# Shaping a nanobody against a Shewanella DUF2835 protein

The starting design is a nanobody that sits against the strands and loops of a DUF2835 family protein from Shewanella, using its framework and all three CDR loops.

Target: MQQSNQVFQFPLNISYEDFLPYYRGQVTKVEVVDLAGRTLWISARHFRPFFTRSGIKAYFEMVVDSQGNLIQLNKI

Starting binder: QVQLQESGGGLEQPGGSLRLSCATSGVISRIKLMGWYRQAPGKQRELVATFFDSGRTTYADFVEGRFTISRDNAKNTVYLQMNGLRPEDTAVYYCHALIYQAELDDDGVYWGQGTQVTVSS

Modelled complex:
């Protein structure tokens, strides 16, 4: 019935030190709560391009397909 | 302080139209996006449409081309043109904005009080 994409907007605020295990490939999912109040578990690898010496502190827009596959993750 | 004020809600019949407006005021550095969420009784709030500073727009799939988000030349007011209204569009519509505040060197999310849209069944 639905073949629709879903769009989520959420903050991620994680320090440099706290993200290092994810960056080093001890990869787990990152738990976030979006602006609608929904809990999401997102593979940490998708956030690696945004990791800096300040960690990650940004808002993101994420688009997933009807099966939950990531289509796009953009920093706002 | 940044303030968002919605207007344009009301009662409409199926197939009808409404235009929502959201104006920003207060001390504003840079608006990175403005947009709309909605919340029906007993349901979670859900994203409807976003207008990015770049001019790009995104819509929830349930919009199905019926709604259009736009922004005025001053970039401080966004509109949601709602056509083809359905009873399931009944909700409180909330404007939101992501605004960078230079004084704080940080982004903040701001919400309006909401405007009720009711589409008769």
């Amino acid at each position: 019935m639905q073949q629709s994409n879903q769009v989520f907007q959420f903050p991620l605020n994680i320090s440099y030190e706290d993200f290092l295990p994810y960056y080093r490939g001890q990869v787990t999912k990152v738990e976030v709560v979006d602006l609608a109040g929904r809990t999401l578990w997102i593979s940490a690898r998708h956030f690696r391009p945004f990791f800096t010496r300040s960690g990650i502190k940004a808002y993101f827009e994420m688009v997933v397909d009807s099966q939950g596959n990531l289509i796009q993750l953009n920093k706002i | 302080q940044v303030q968002l004020q919605e207007s344009g809600g009301g009662l409409e019949q199926p197939g009808g139209s409404l235009r929502l407006s959201c104006a920003t005021s207060g001390v504003i550095s840079r608006i990175k996006l403005m947009g709309w969420y909605r919340q029906a009784p007993g349901k979670q709030r859900e994203l409807v449409a976003t207008f990015f500073d770049s001019g790009r727009t995104t819509y929830a799939d349930f919009v199905e081309g019926r709604f259009t988000i736009s922004r005025d030349n001053a970039k401080n007011t966004v509109y949601l043109q709602m056509n083809g209204l359905r009873p399931e569009d009944t909700a409180v519509y909330y404007c939101h904005a992501l605004i960078y505040q230079a004084e704080l060197d940080d982004d903040g999310v701001y919400w309006g009080q909401g405007t009720q849209v009711t589409v008769s069944s």

Numbering is sequential along each chain, without an antibody scheme. Binder Y37 and T50 hydrogen-bond to target Q9, while binder L98, D107 and V109 gather around target Y59. Binder K32 and L33 meet target I76, and binder W111 rests on target L35.

All structures and binding effects here are predicted from modelled interfaces, and none is measured. Mutations are always in the binder, and each design is built from and compared with the best design so far.

## Around target Q9, Y59 and I76

Q: What does T50I+L98G+V109T do to binding?

A: It is predicted to impair binding. Isoleucine cannot keep T50's hydrogen bond to target Q9, glycine removes L98's side chain from target Y59 and I76, and threonine makes another Y59 contact more polar. Any of these could matter, but the new placement is uncertain.

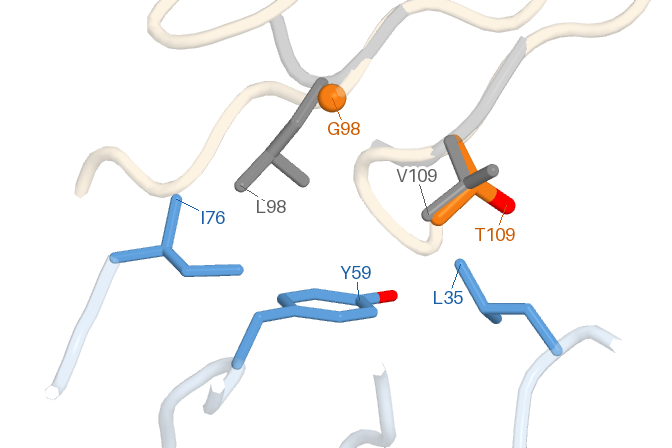
L98G and V109T are overlaid on the earlier pose, with old side chains gray, new ones orange, and target L35, Y59 and I76 blue. Here and below, any dashes link polar atoms that lie close in one sampled model; the text follows the consensus of the predictions, so the two can differ.

Q: Is F52R an upgrade?

A: No, a predicted downgrade. F52 lies against target E61. Arginine might seem a natural partner for that acid, yet no reliable arrangement emerges, suggesting that the aromatic ring suits this spot better.

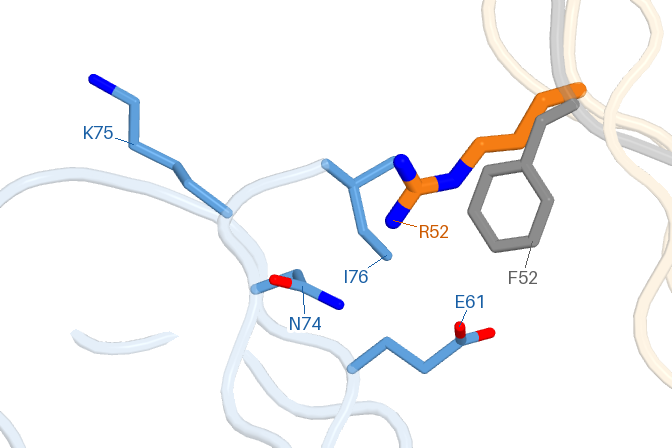
F52R is shown with target E61, N74, K75 and I76.

Q: Does L33W+F52S+D106N improve complementarity with the target?

A: No, computed binding worsens greatly. The mutations add bulk beside target I76, remove the ring against target E61 and neutralize the salt-bridge partner of target K57. The new contacts are unresolved.

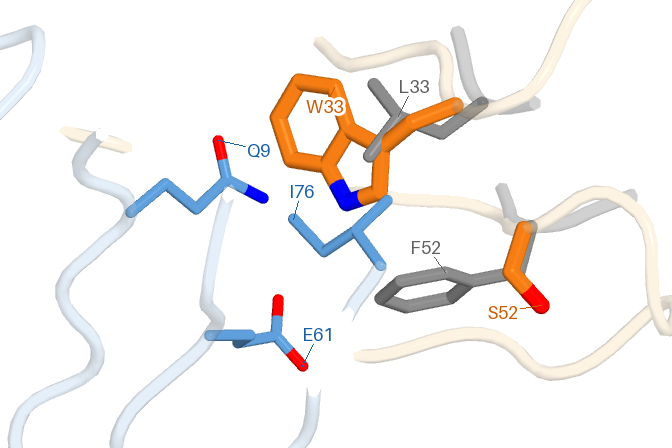
L33W and F52S are overlaid near target Q9, E61 and I76.

Q: Suppose T50K+L98F is introduced. What happens to binding?

A: It is expected to weaken sharply. A long, charged lysine replaces the small partner of target Q9, and a ring replaces the leucine against target Y59 and I76. The model cannot place this binder reliably, and neither mutation can be blamed alone.

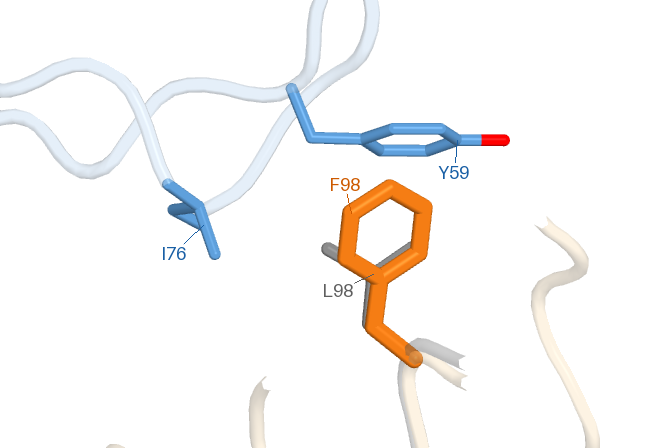
L98F is overlaid beside target Y59 and I76.

## CDR3 and the patch around target E61

Q: How does D107T affect binding?

A: It enhances predicted binding and is carried forward. Both side chains lie against target Y59, but threonine is uncharged and offers a methyl group, which plausibly suits an aromatic neighbor better.

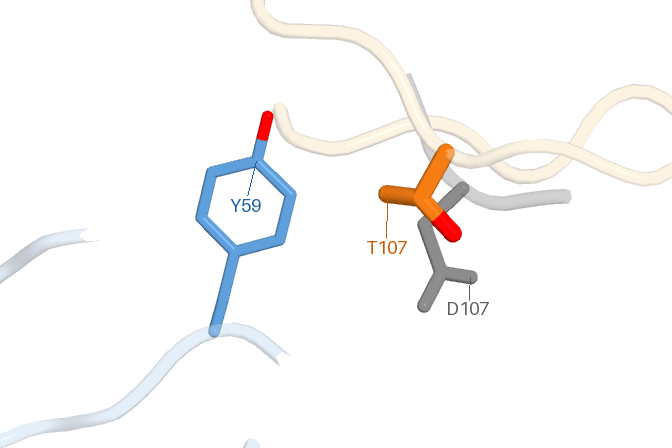
D107T is shown beside target Y59.

Q: Is T58R+L98M an upgrade?

A: No, a downgrade in the model. T58 now only grazes target E61, whereas R58 forms a salt bridge with it, touches target V7 and hydrogen-bonds to target Q72. M98 retains leucine's contacts with target Y59 and I76. However, binder H96 loses a hydrogen bond to target Q9, which may help offset the gains.

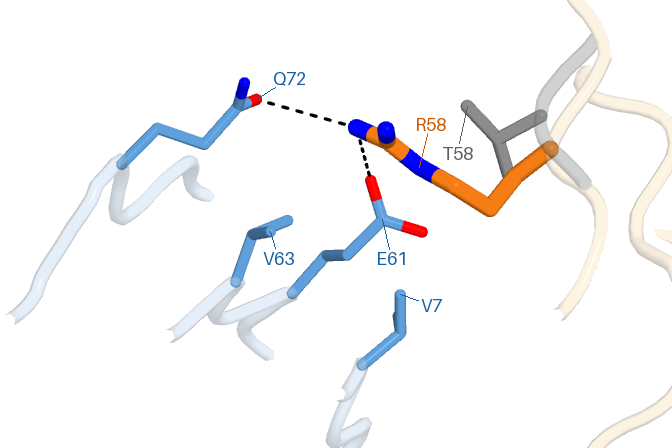
T58R is shown with target V7, E61, V63 and Q72.

Q: Does T58R+L98M+D105Y improve the fit?

A: No, predicted binding is much worse. Besides repeating the previous pair, this design replaces an aspartate that brushes target K57. Losing so slight a contact hardly explains the drop, and there is no dependable structure to inspect.

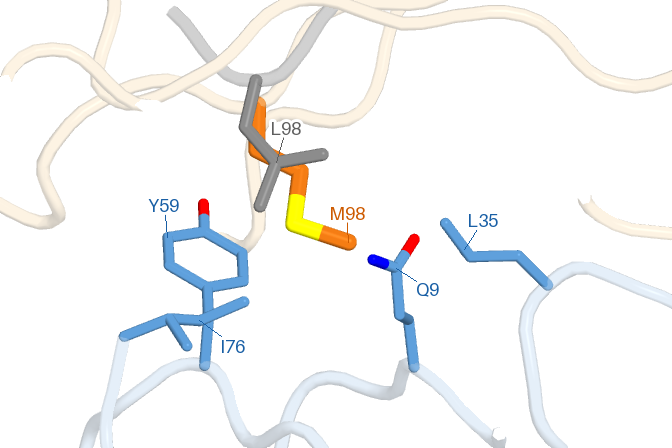
L98M is shown with target Q9, L35, Y59 and I76.

Q: Suppose the binder carries Q101S+T107S. What happens?

A: Binding is predicted to weaken. S101 gains a faint touch on target Y59 where glutamine has no stable contact, but S107 loses threonine's packing on that ring. The missing methyl group is a plausible cause.

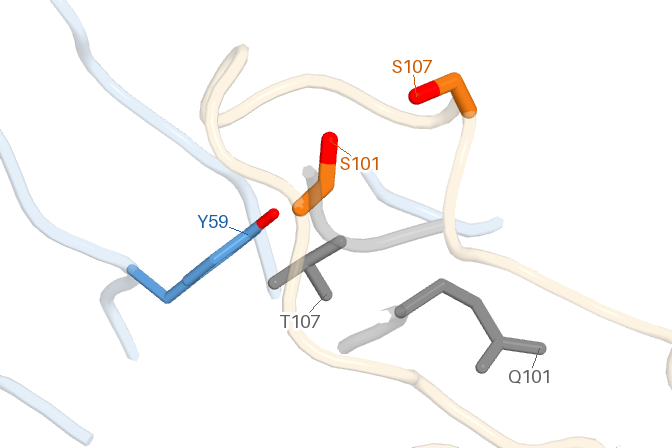
Q101S and T107S are shown near target Y59, with the old binder overlaid on the new pose.

## The surface from target L35 to I76

Q: What does L33I+T50L+V109W do to binding?

A: It severely impairs modelled binding, leaving the placement uncertain. Isoleucine reshapes a contact with target I76, leucine cannot hydrogen-bond to target Q9, and tryptophan may crowd valine's place against target L35 and Y59.

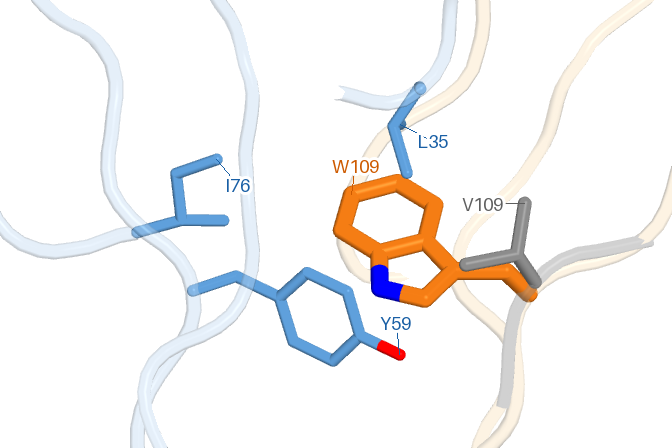
V109W is overlaid near target L35, Y59 and I76.

Q: Is T107W an upgrade?

A: No, a computed downgrade. Threonine sits against target Y59, while the much larger tryptophan only skims it. A compact side chain seems to fit here more readily.

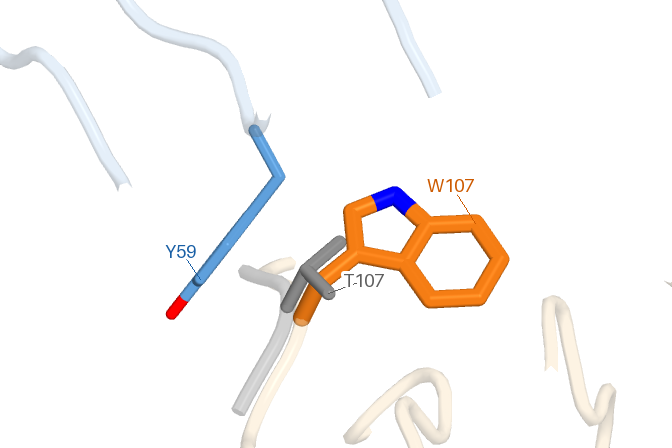
T107W is shown beside target Y59.

Q: Does L33V+D105A improve complementarity?

A: No, predicted binding worsens. Valine retains little of leucine's packing on target I76, and alanine loses aspartate's marginal contact with target K57. Their separate effects are unknown.

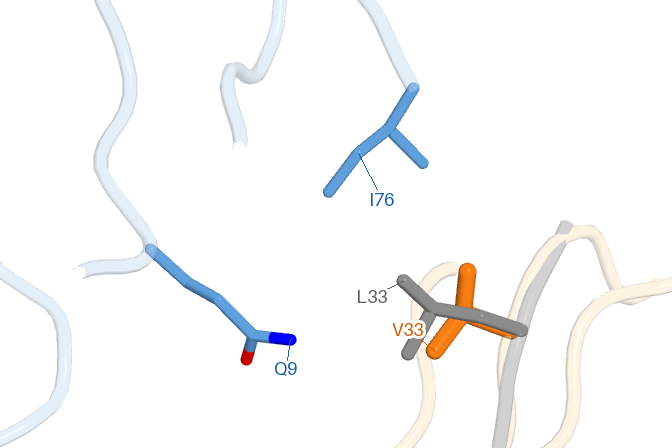
L33V is shown with target Q9 and I76.

Q: Suppose K32A+H96R is introduced. What follows?

A: Binding is expected to fall steeply. K32 hydrogen-bonds to the backbone of target I76, and H96 to target Q9. Disturbing both links may be why no convincing arrangement appears.

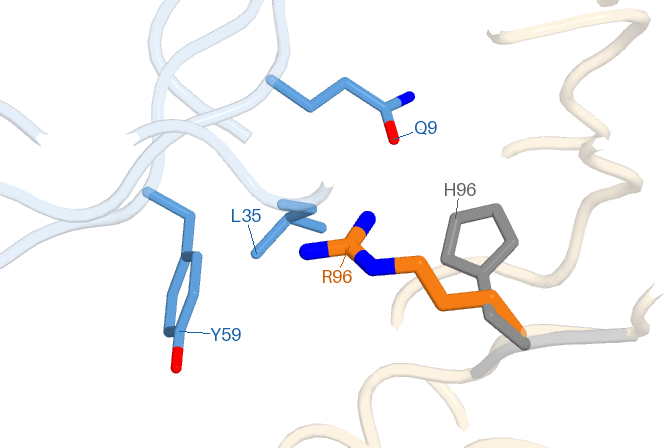
H96R is overlaid near target Q9, L35 and Y59.

Q: What is the effect of K32A+F52E+T107Q?

A: It greatly impairs predicted binding. It removes the lysine and the ring that now meet target I76, and lengthens the side chain against target Y59. Binder E52 might also repel target E61, although the new contacts are unresolved.

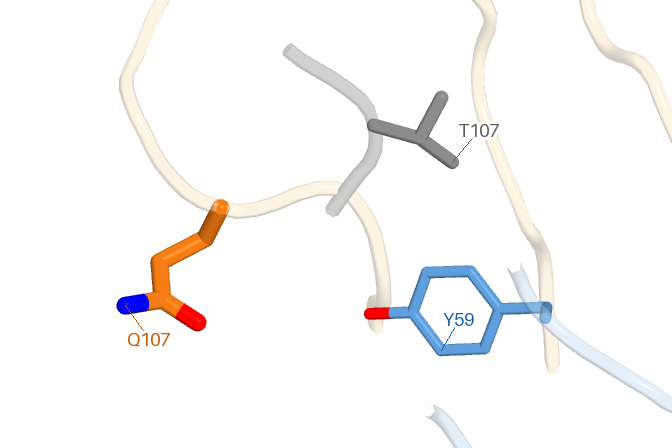
T107Q is overlaid beside target Y59.

## The CDR loops across the target's strands

Q: Is L33A+T58R+D105Y an upgrade?

A: Yes, a predicted upgrade, and all three mutations join D107T in the best design so far. R58 turns a glancing contact with target E61 into a salt bridge and leans on target V7. A33 scarcely reaches target I76, and Y105 loses aspartate's light touch on target K57.

Elsewhere, binder K32 gains contact with target Y59, and binder R45 and L98 with target L35, while binder D61 and H96 lose hydrogen bonds to target N5 and Q9, respectively. T58R+D105Y fares far worse alongside L98M than alongside L33A, so the accompanying mutation appears to matter.

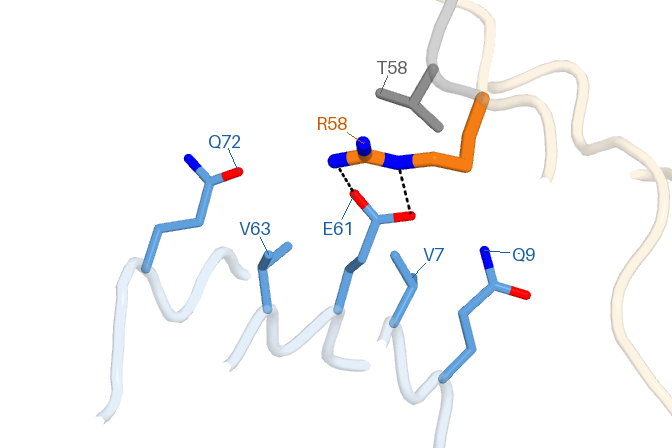
T58R is shown with target V7, Q9, E61, V63 and Q72.

Q: Does F52L+L98G+Y100F improve the fit?

A: No, computed binding worsens greatly, with no trustworthy placement. The design loses F52's ring against target I76, L98's side chain against target L35 and Y59, and the hydroxyl of Y100, a residue that only grazes target K57 and Y59. Reduced nonpolar packing is a likely explanation.

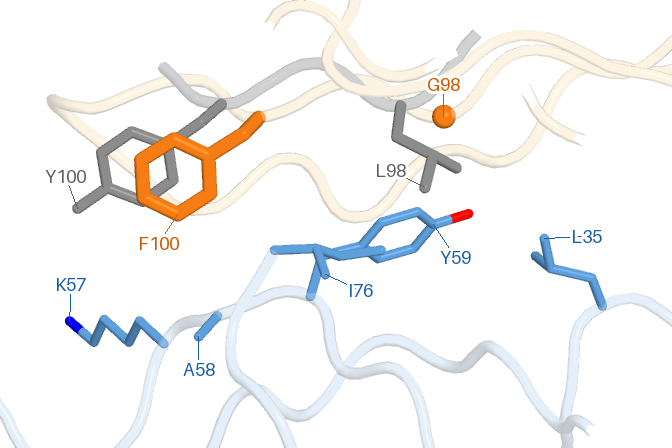
Y100F and L98G are shown with target L35, K57, A58, Y59 and I76.

Q: Suppose the binder takes on F52V+R58E+L98R. What happens?

A: Predicted binding weakens drastically. Valine shrinks the side chain against target I76, glutamate puts a like charge beside target E61, and arginine brings charge to the packing against target L35 and Y59. All could hurt, though the resulting geometry is uncertain.

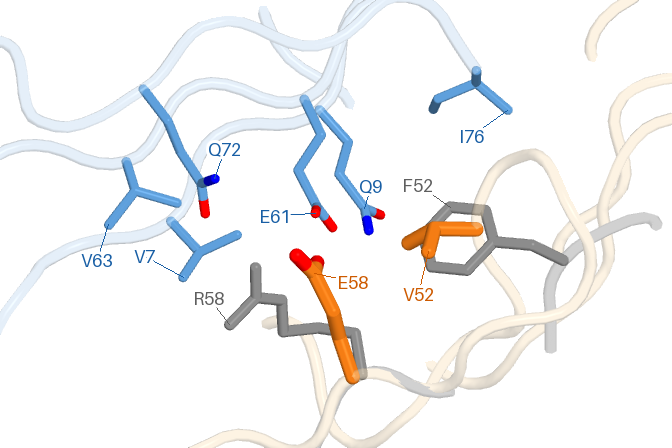
R58E and F52V are overlaid near target V7, E61 and I76.

Q: What does L98F+Y105H do to binding?

A: It enhances predicted binding, and both mutations are kept. F98 retains leucine's contacts with target L35 and Y59 and also reaches target Q9 and I76. H105 brushes target N13 and K57, where tyrosine has no lasting contact. Binder H96 gains packing on target L35, and binder V109 on target P11. The ring plausibly fills the space better, but it is never tested alone, and it fares badly with T50K in the starting design.

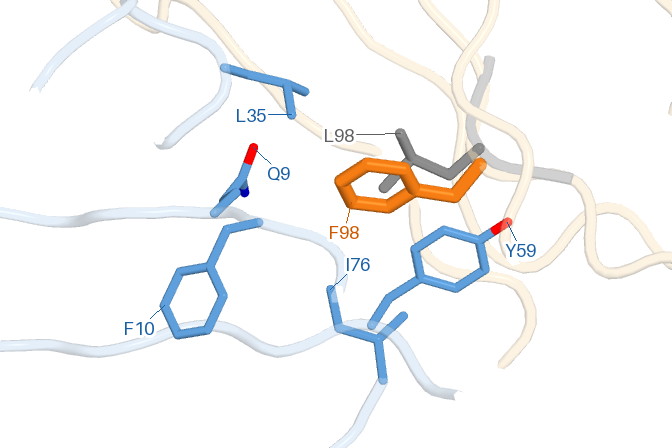
L98F is shown with target Q9, F10, L35, Y59 and I76.

## The whole interface

The best design overall carries L33A+T58R+L98F+D105H+D107T. It is predicted to bind far better than the start, and its interface is modelled with confidence.

Final binder: QVQLQESGGGLEQPGGSLRLSCATSGVISRIKAMGWYRQAPGKQRELVATFFDSGRTRYADFVEGRFTISRDNAKNTVYLQMNGLRPEDTAVYYCHAFIYQAELHDTGVYWGQGTQVTVSS

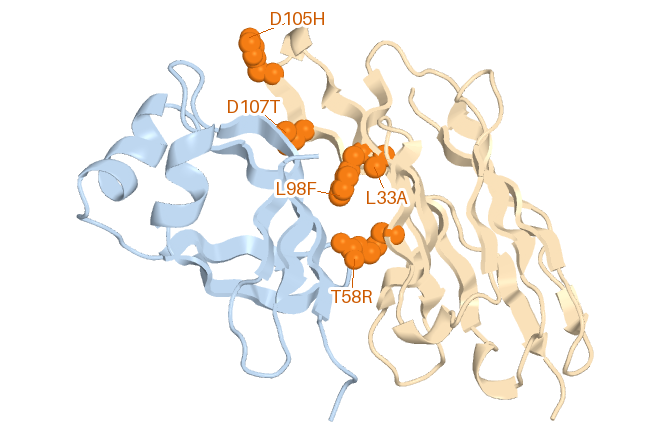
The final complex shows the target in pale blue and the binder in pale orange, with side chains that differ from the start as orange spheres.

The predictions favor a binder that covers target L35, Y59 and I76 with well-fitted, largely nonpolar side chains: aromatic F52 and F98, compact T107 and V109, and framework W111, with K32 lying alongside. Around this patch, they favor keeping binder Y37 and T50 as hydrogen-bond partners for target Q9, and, in the final combination, binder R56 and R58 as positive partners for target E61. Binder positions 33 and 105 end up making little direct contact.

The predictions disfavor arginine at binder position 52, and aspartate or tryptophan at 107. Combined mutations also argue, less directly, against replacing binder T50 or K32, putting glycine or arginine at 98, or placing an acid opposite target E61.